User: The target is a Tol-pal system-associated acyl-CoA thioesterase from Pseudomonadota, and the binder is a nanobody. How does the starting design sit on it?

Target: MTEYRLPLRVYIEDTDAGGIVYYVNYLKYFERARTELIRALGIDKTAVMDDGSVFVVTSASIDYEAPARLDDQLEAIATVVRSGAAMIEFDQAVMRADEVLARGTVKVALTNGATGRPKRMPKTLRERLTGQR

Starting nanobody: QVQLQESGGGLVQAGSSLRLACAATGSISSFNIMGWYRQAPGKQRGMVAIIFSGGGTHYADSVKGRFTISRDNAKNTVYLQMNSLKPEDTATYYCHAVRVREVYNIIDEYNYWGQGTQVTVSS

Advisor: The structures and outcomes here are a model's predictions, plausible but never measured. Numbering is sequential along each chain, with no antibody scheme.

The nanobody's CDR1 and CDR2 gather around the target's Y23 and its stretch from I62 to P67, where a strand runs into a loop. CDR3 lies against the helical residues Y23, V24, L27 and K28 and hydrogen-bonds to the strand backbone at F55 and V57.

User: What does E102->I in the nanobody's CDR3 do?

Advisor: It is predicted to bind far worse. E102 rests against the target's V57, and with isoleucine the model finds no reliable placement for the nanobody. A hydrophobic neighbour for valine sounds reasonable, so glutamate's charge or reach may matter.

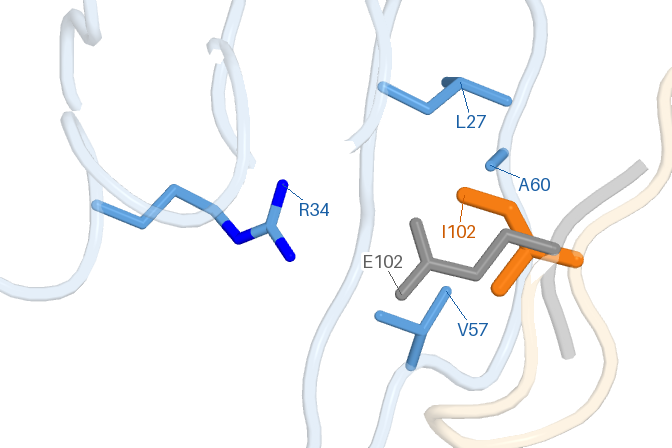
E102->I near the target's L27, R34, V57 and A60, with the old side chain gray, the new one orange and target residues blue. Dashes in these pictures mark polar contacts in a single prediction; the text follows the consensus of the predictions, so the two can differ.

User: What about F52->Y in CDR2 with I107->D in CDR3?

Advisor: The pair is expected to reduce affinity sharply. F52 lies against the target's Y23 and Y64 through P67, and I107 against V24, L27 and K28. The variant has no dependable pose. Both replacements add polarity at largely nonpolar contacts, and either could be responsible.

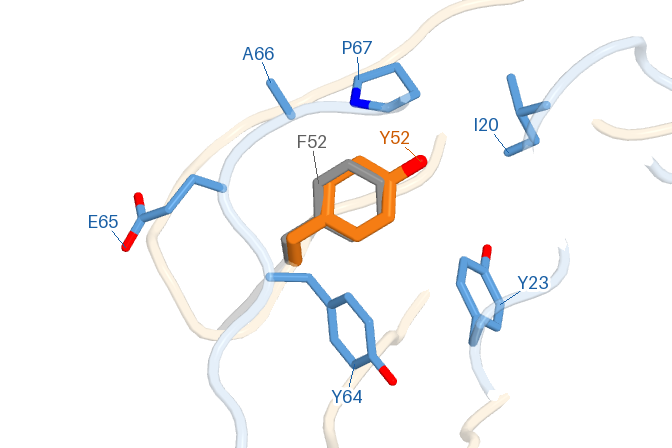
F52->Y overlaid on the earlier pose, near the target's Y23 and Y64 through P67.

User: And F52->T alone?

Advisor: This design is far inferior by the score, and its placement is uncertain. Threonine is short and polar, so it probably cannot span the surface that phenylalanine covers between the target's Y23 and P67.

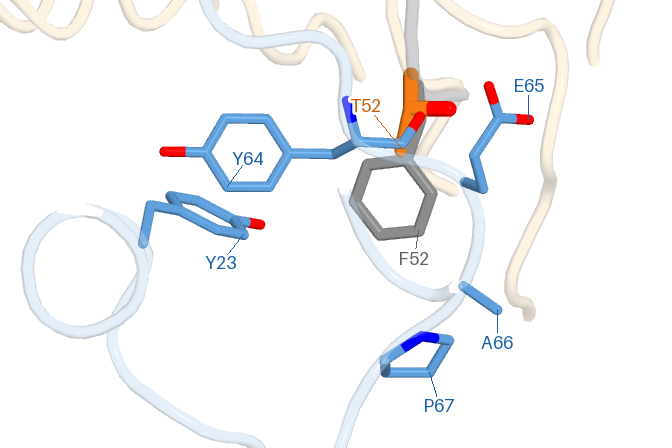
F52->T overlaid on the earlier pose, beside the target's Y23, Y64 and P67.

User: How does I33->Y in CDR1 fare?

Advisor: It is predicted to weaken binding greatly. I33 nestles against the target's Y23 and Y64, and the variant settles into no clear pose. Another ring may be too bulky there.

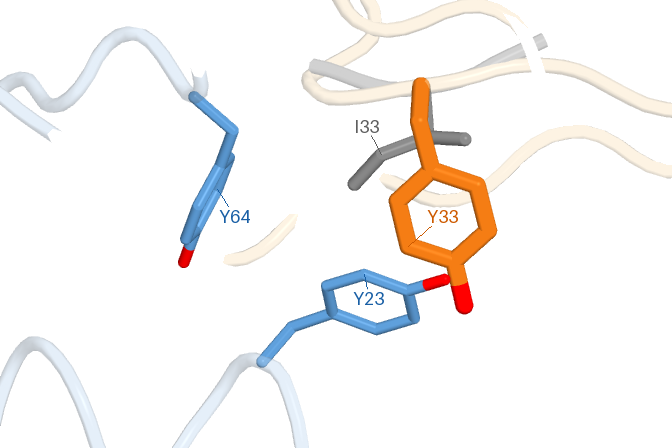
I33->Y beside the target's Y23 and Y64.

User: What happens with G56->L in CDR2?

Advisor: It is predicted to bind much worse, with no trustworthy pose. The nanobody's G56 only grazes the target's E65, so lost contacts explain little. Glycine may permit a loop shape that leucine disfavors.

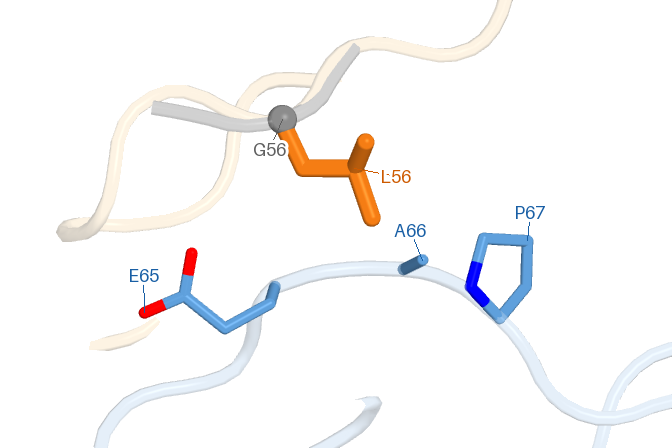
G56->L overlaid on the earlier pose, near the target's E65, A66 and P67.

User: And N105->A in CDR3?

Advisor: A large reduction in affinity is expected. N105 hydrogen-bonds to the backbone of the target's F55 and V57 and leans on V56. Alanine has no side-chain amide to make such bonds, which may be why the model cannot place this design.

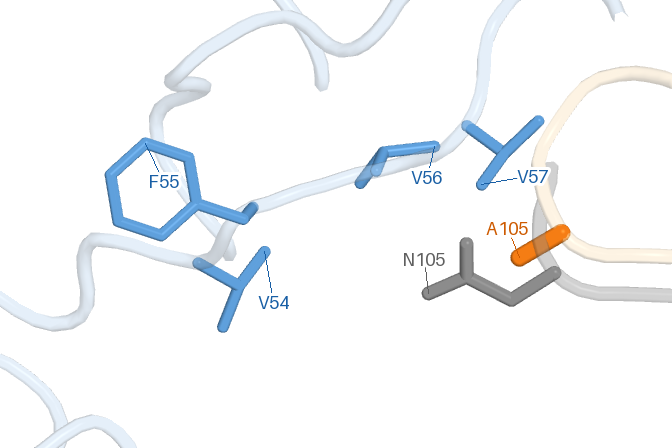
N105->A beside the target's F55, V56 and V57.

User: What does F52->M do?

Advisor: It is predicted to bind better, and this design becomes the current lead. Methionine keeps the contacts with the target's Y64 through P67, though Y23 drops out in this model. A long, flexible, nonpolar chain may fit the loop comfortably, but no new contact accounts for the gain.

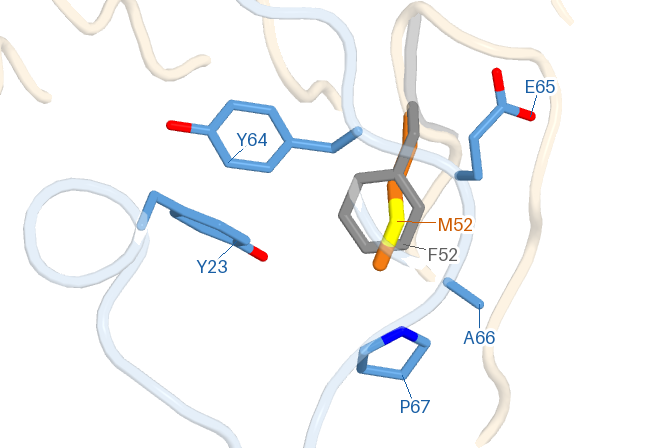
F52->M among the target's Y23, Y64, E65, A66 and P67.

User: With M52 in place, what about E102->W?

Advisor: It is far inferior to the current lead by the score. Tryptophan keeps the target's V57 and also reaches L27 and A60. Elsewhere, however, the nanobody's N32 loses its hydrogen bond to I62, S53 loses its bond to D63, and V100 leaves Y64. The large ring seems to gain local contact by unseating other parts of the interface.

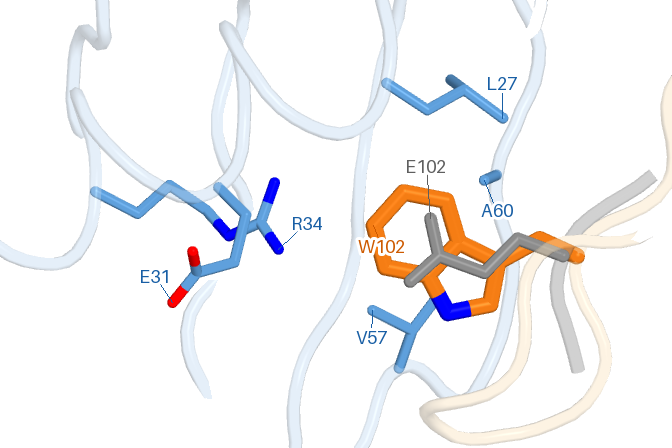
E102->W near the target's L27, R34, V57 and A60.

User: And Y104->L with I107->E, both in CDR3?

Advisor: Together they are predicted to weaken binding severely, and no credible pose emerges. In the current lead, Y104 touches the target's V56 and pairs backbone to backbone with V57, while I107 meets V24 and L27. A charge against those nonpolar residues could be costly, but so could losing the ring.

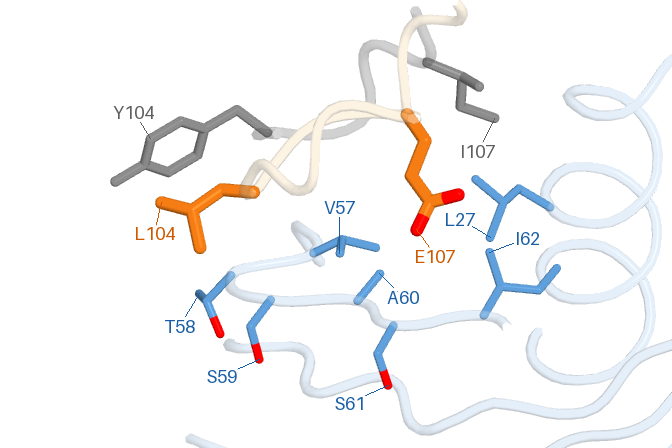
Y104->L and I107->E overlaid on the earlier pose, near the target's L27 and V57 through I62.

User: What about I50->L in CDR2 with I107->M?

Advisor: This pair is expected to enhance affinity, and both replacements join M52 in the current lead. The nanobody's position 50 only brushes the target, at I20 and Y23 before and Y23 after. M107 gives up V24, keeps L27 and extends to K28 and E31. Methionine may suit the nonpolar stems of those charged residues, though neither replacement can be credited alone.

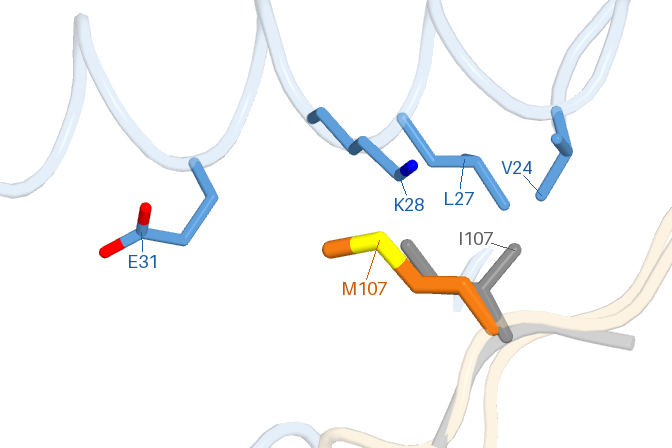
I107->M beside the target's V24, L27, K28 and E31.

User: How does I33->K fare with G54->Q in CDR2?

Advisor: The design is predicted to bind far worse. I33's contacts with the target's Y23 and Y64 disappear, as does G54's backbone hydrogen bond to Y64, and neither new residue finds a lasting partner. The nanobody shifts, parting M52 from P67 and S53 from D63. A charge beside the rings or crowding at the glycine could each explain this.

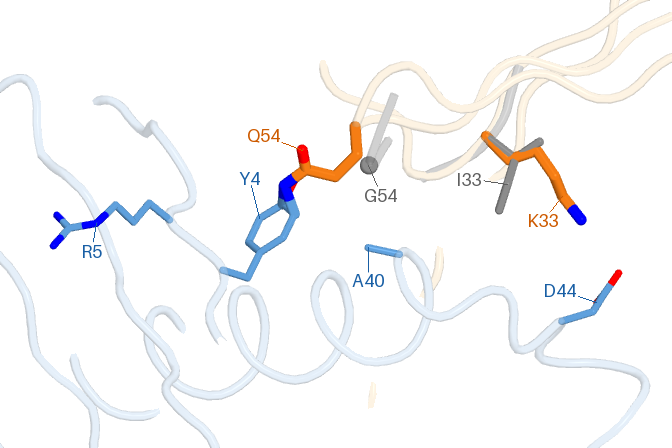
I33->K and G54->Q, with the old binder overlaid on the new pose, near the target's Y4, R5, A40 and D44.

User: And S53->H in CDR2 with Y104->S?

Advisor: By the score, this is far inferior. S53 hydrogen-bonds to the target's D63 and the backbone of Y64, whereas histidine merely skims D63. S104 keeps the backbone bond to V57 but loses tyrosine's contact with V56. Both sites give something up, so the cost cannot be apportioned.

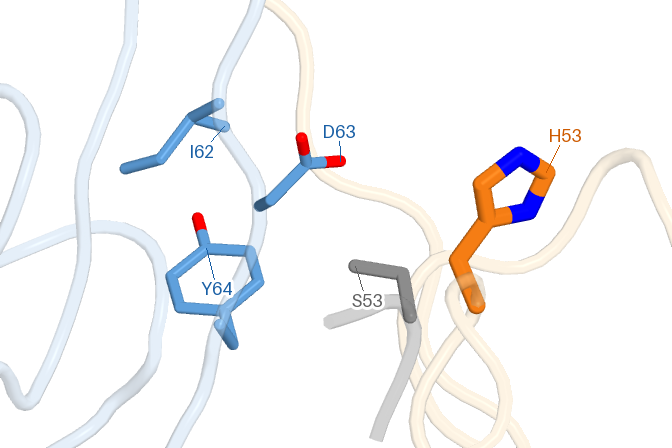
S53->H beside the target's I62, D63 and Y64.

User: What does S53->N do?

Advisor: It is predicted to strengthen binding, and N53 is carried into the current lead. Asparagine keeps the hydrogen bonds to the target's D63 and Y64 backbone, adds another to the I62 backbone, and rests against D63. Its amide can both donate and accept, which probably suits this exposed strand edge. The nanobody's E109 also gains contact with the target's Y23.

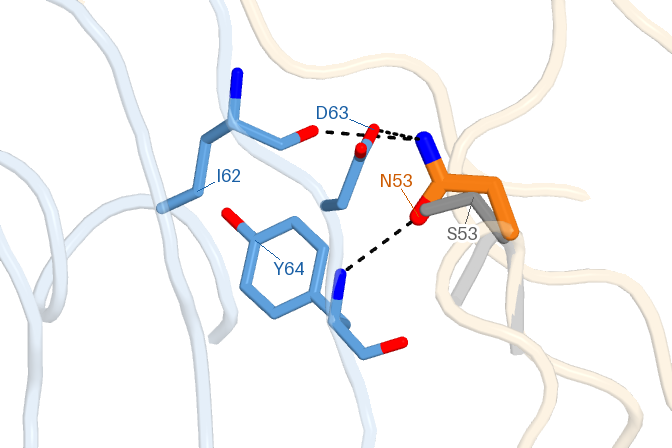
S53->N beside the target's I62, D63 and Y64.

User: What about G56->N?

Advisor: It is expected to reduce affinity greatly. Asparagine trades glycine's faint contact with the target's E65 for equally faint ones with D63 and Y64, while the nanobody's N105 loses touch with the target's V56. Since leucine also fares poorly, the loop may need glycine's flexibility or small size.

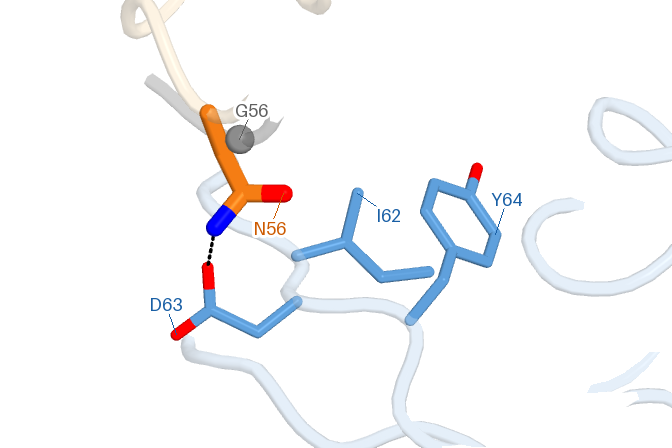
G56->N, with the old binder overlaid on the new pose, near the target's I62, D63 and Y64.

User: And N32->W in CDR1 with N105->V?

Advisor: This design is predicted to bind much worse and cannot be placed with confidence. N32 hydrogen-bonds to the target's I62 backbone and touches Y64, while N105 bonds to the backbone at F55 and V57. Both amides go at once, so their separate effects are hidden.

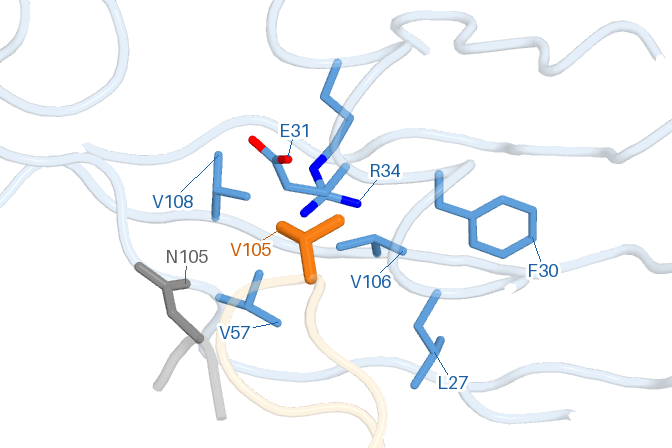
N105->V overlaid on the earlier pose, near the target's L27, E31, R34 and V57.

User: How about H58->I in CDR2 with M107->K?

Advisor: The pair is predicted to weaken binding sharply, leaving the pose unresolved. H58 hydrogen-bonds to the target's E65 backbone and lies against A66 and P67, and isoleucine's side chain cannot make that bond. M107 meets the target's L27, K28 and E31. Lysine might pair with E31, but would also bring charge near L27 and K28. Either replacement could be the cause.

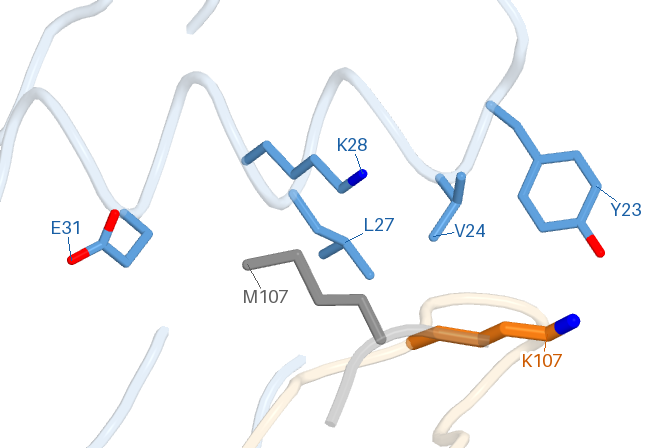
M107->K near the target's V24, L27, K28 and E31.

User: What does N105->V do by itself?

Advisor: It is far inferior by the score, again without a convincing pose, so the loss does not require N32->W. Valine, like alanine, offers no side-chain hydrogen bond to the target's F55 and V57 backbone, which points to the amide as the important feature.

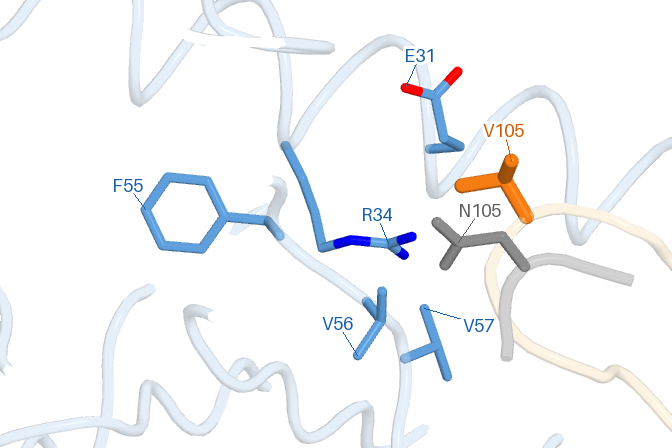
N105->V overlaid on the earlier pose, near the target's R34, F55, V56 and V57.

User: And M52->F, restoring the original residue?

Advisor: It is predicted to bind about equally well, so the current lead keeps M52. Here both side chains touch the target's Y23 and Y64 through P67. Methionine's earlier advantage may therefore depend on the rest of the design.

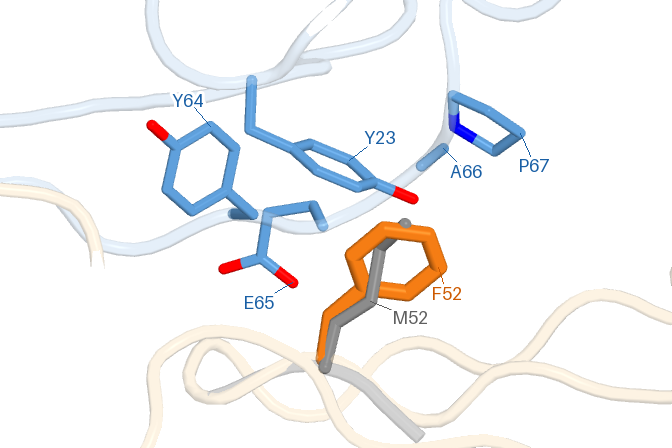
M52->F among the target's Y23, Y64, E65, A66 and P67.

User: Which design comes out best, and what does this target want?

Advisor: The best carries I50->L, F52->M, S53->N and I107->M. It is predicted to bind far better than the start, with a confidently modelled interface.

Final nanobody: QVQLQESGGGLVQAGSSLRLACAATGSISSFNIMGWYRQAPGKQRGMVALIMNGGGTHYADSVKGRFTISRDNAKNTVYLQMNSLKPEDTATYYCHAVRVREVYNIMDEYNYWGQGTQVTVSS

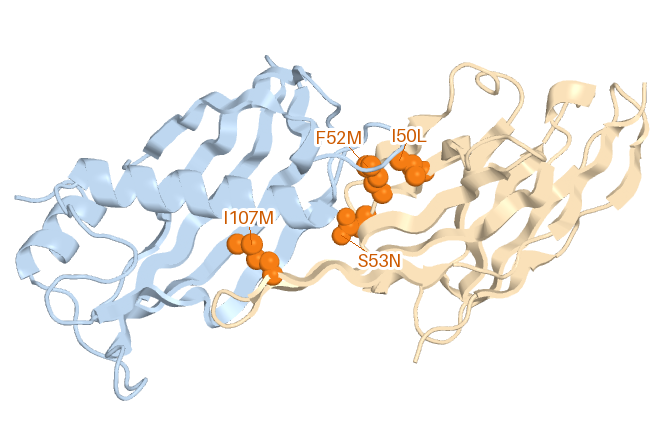
The whole final complex, with the target pale blue, the binder pale orange and side chains that differ from the start as orange spheres.

The predictions favor polar partners for the target's exposed backbone. The nanobody's N105 bonds to F55 and V57, N53 to I62, Y64 and the D63 side chain, N32 to I62, and H58 to E65. G54 and Y104 pair through their own backbones with Y64 and V57. Single replacements support asparagine at 53 and 105 most directly.

They also favor nonpolar side chains of fitting size on the nanobody: I33, V98 and V100 around the target's Y23, methionine or phenylalanine at 52 along Y64 through P67, and M107, introduced with L50, against L27, K28 and E31. Glutamate is preferred at 102, where the final model shows a salt bridge to the target's R34, and glycine at 56.

In the nanobody, the predictions argue against isoleucine or tryptophan at 102, alanine or valine at 105, threonine at 52, tyrosine at 33, and leucine or asparagine at 56. Charges at 33 and 107 also look unfavorable, although they appear only alongside other replacements.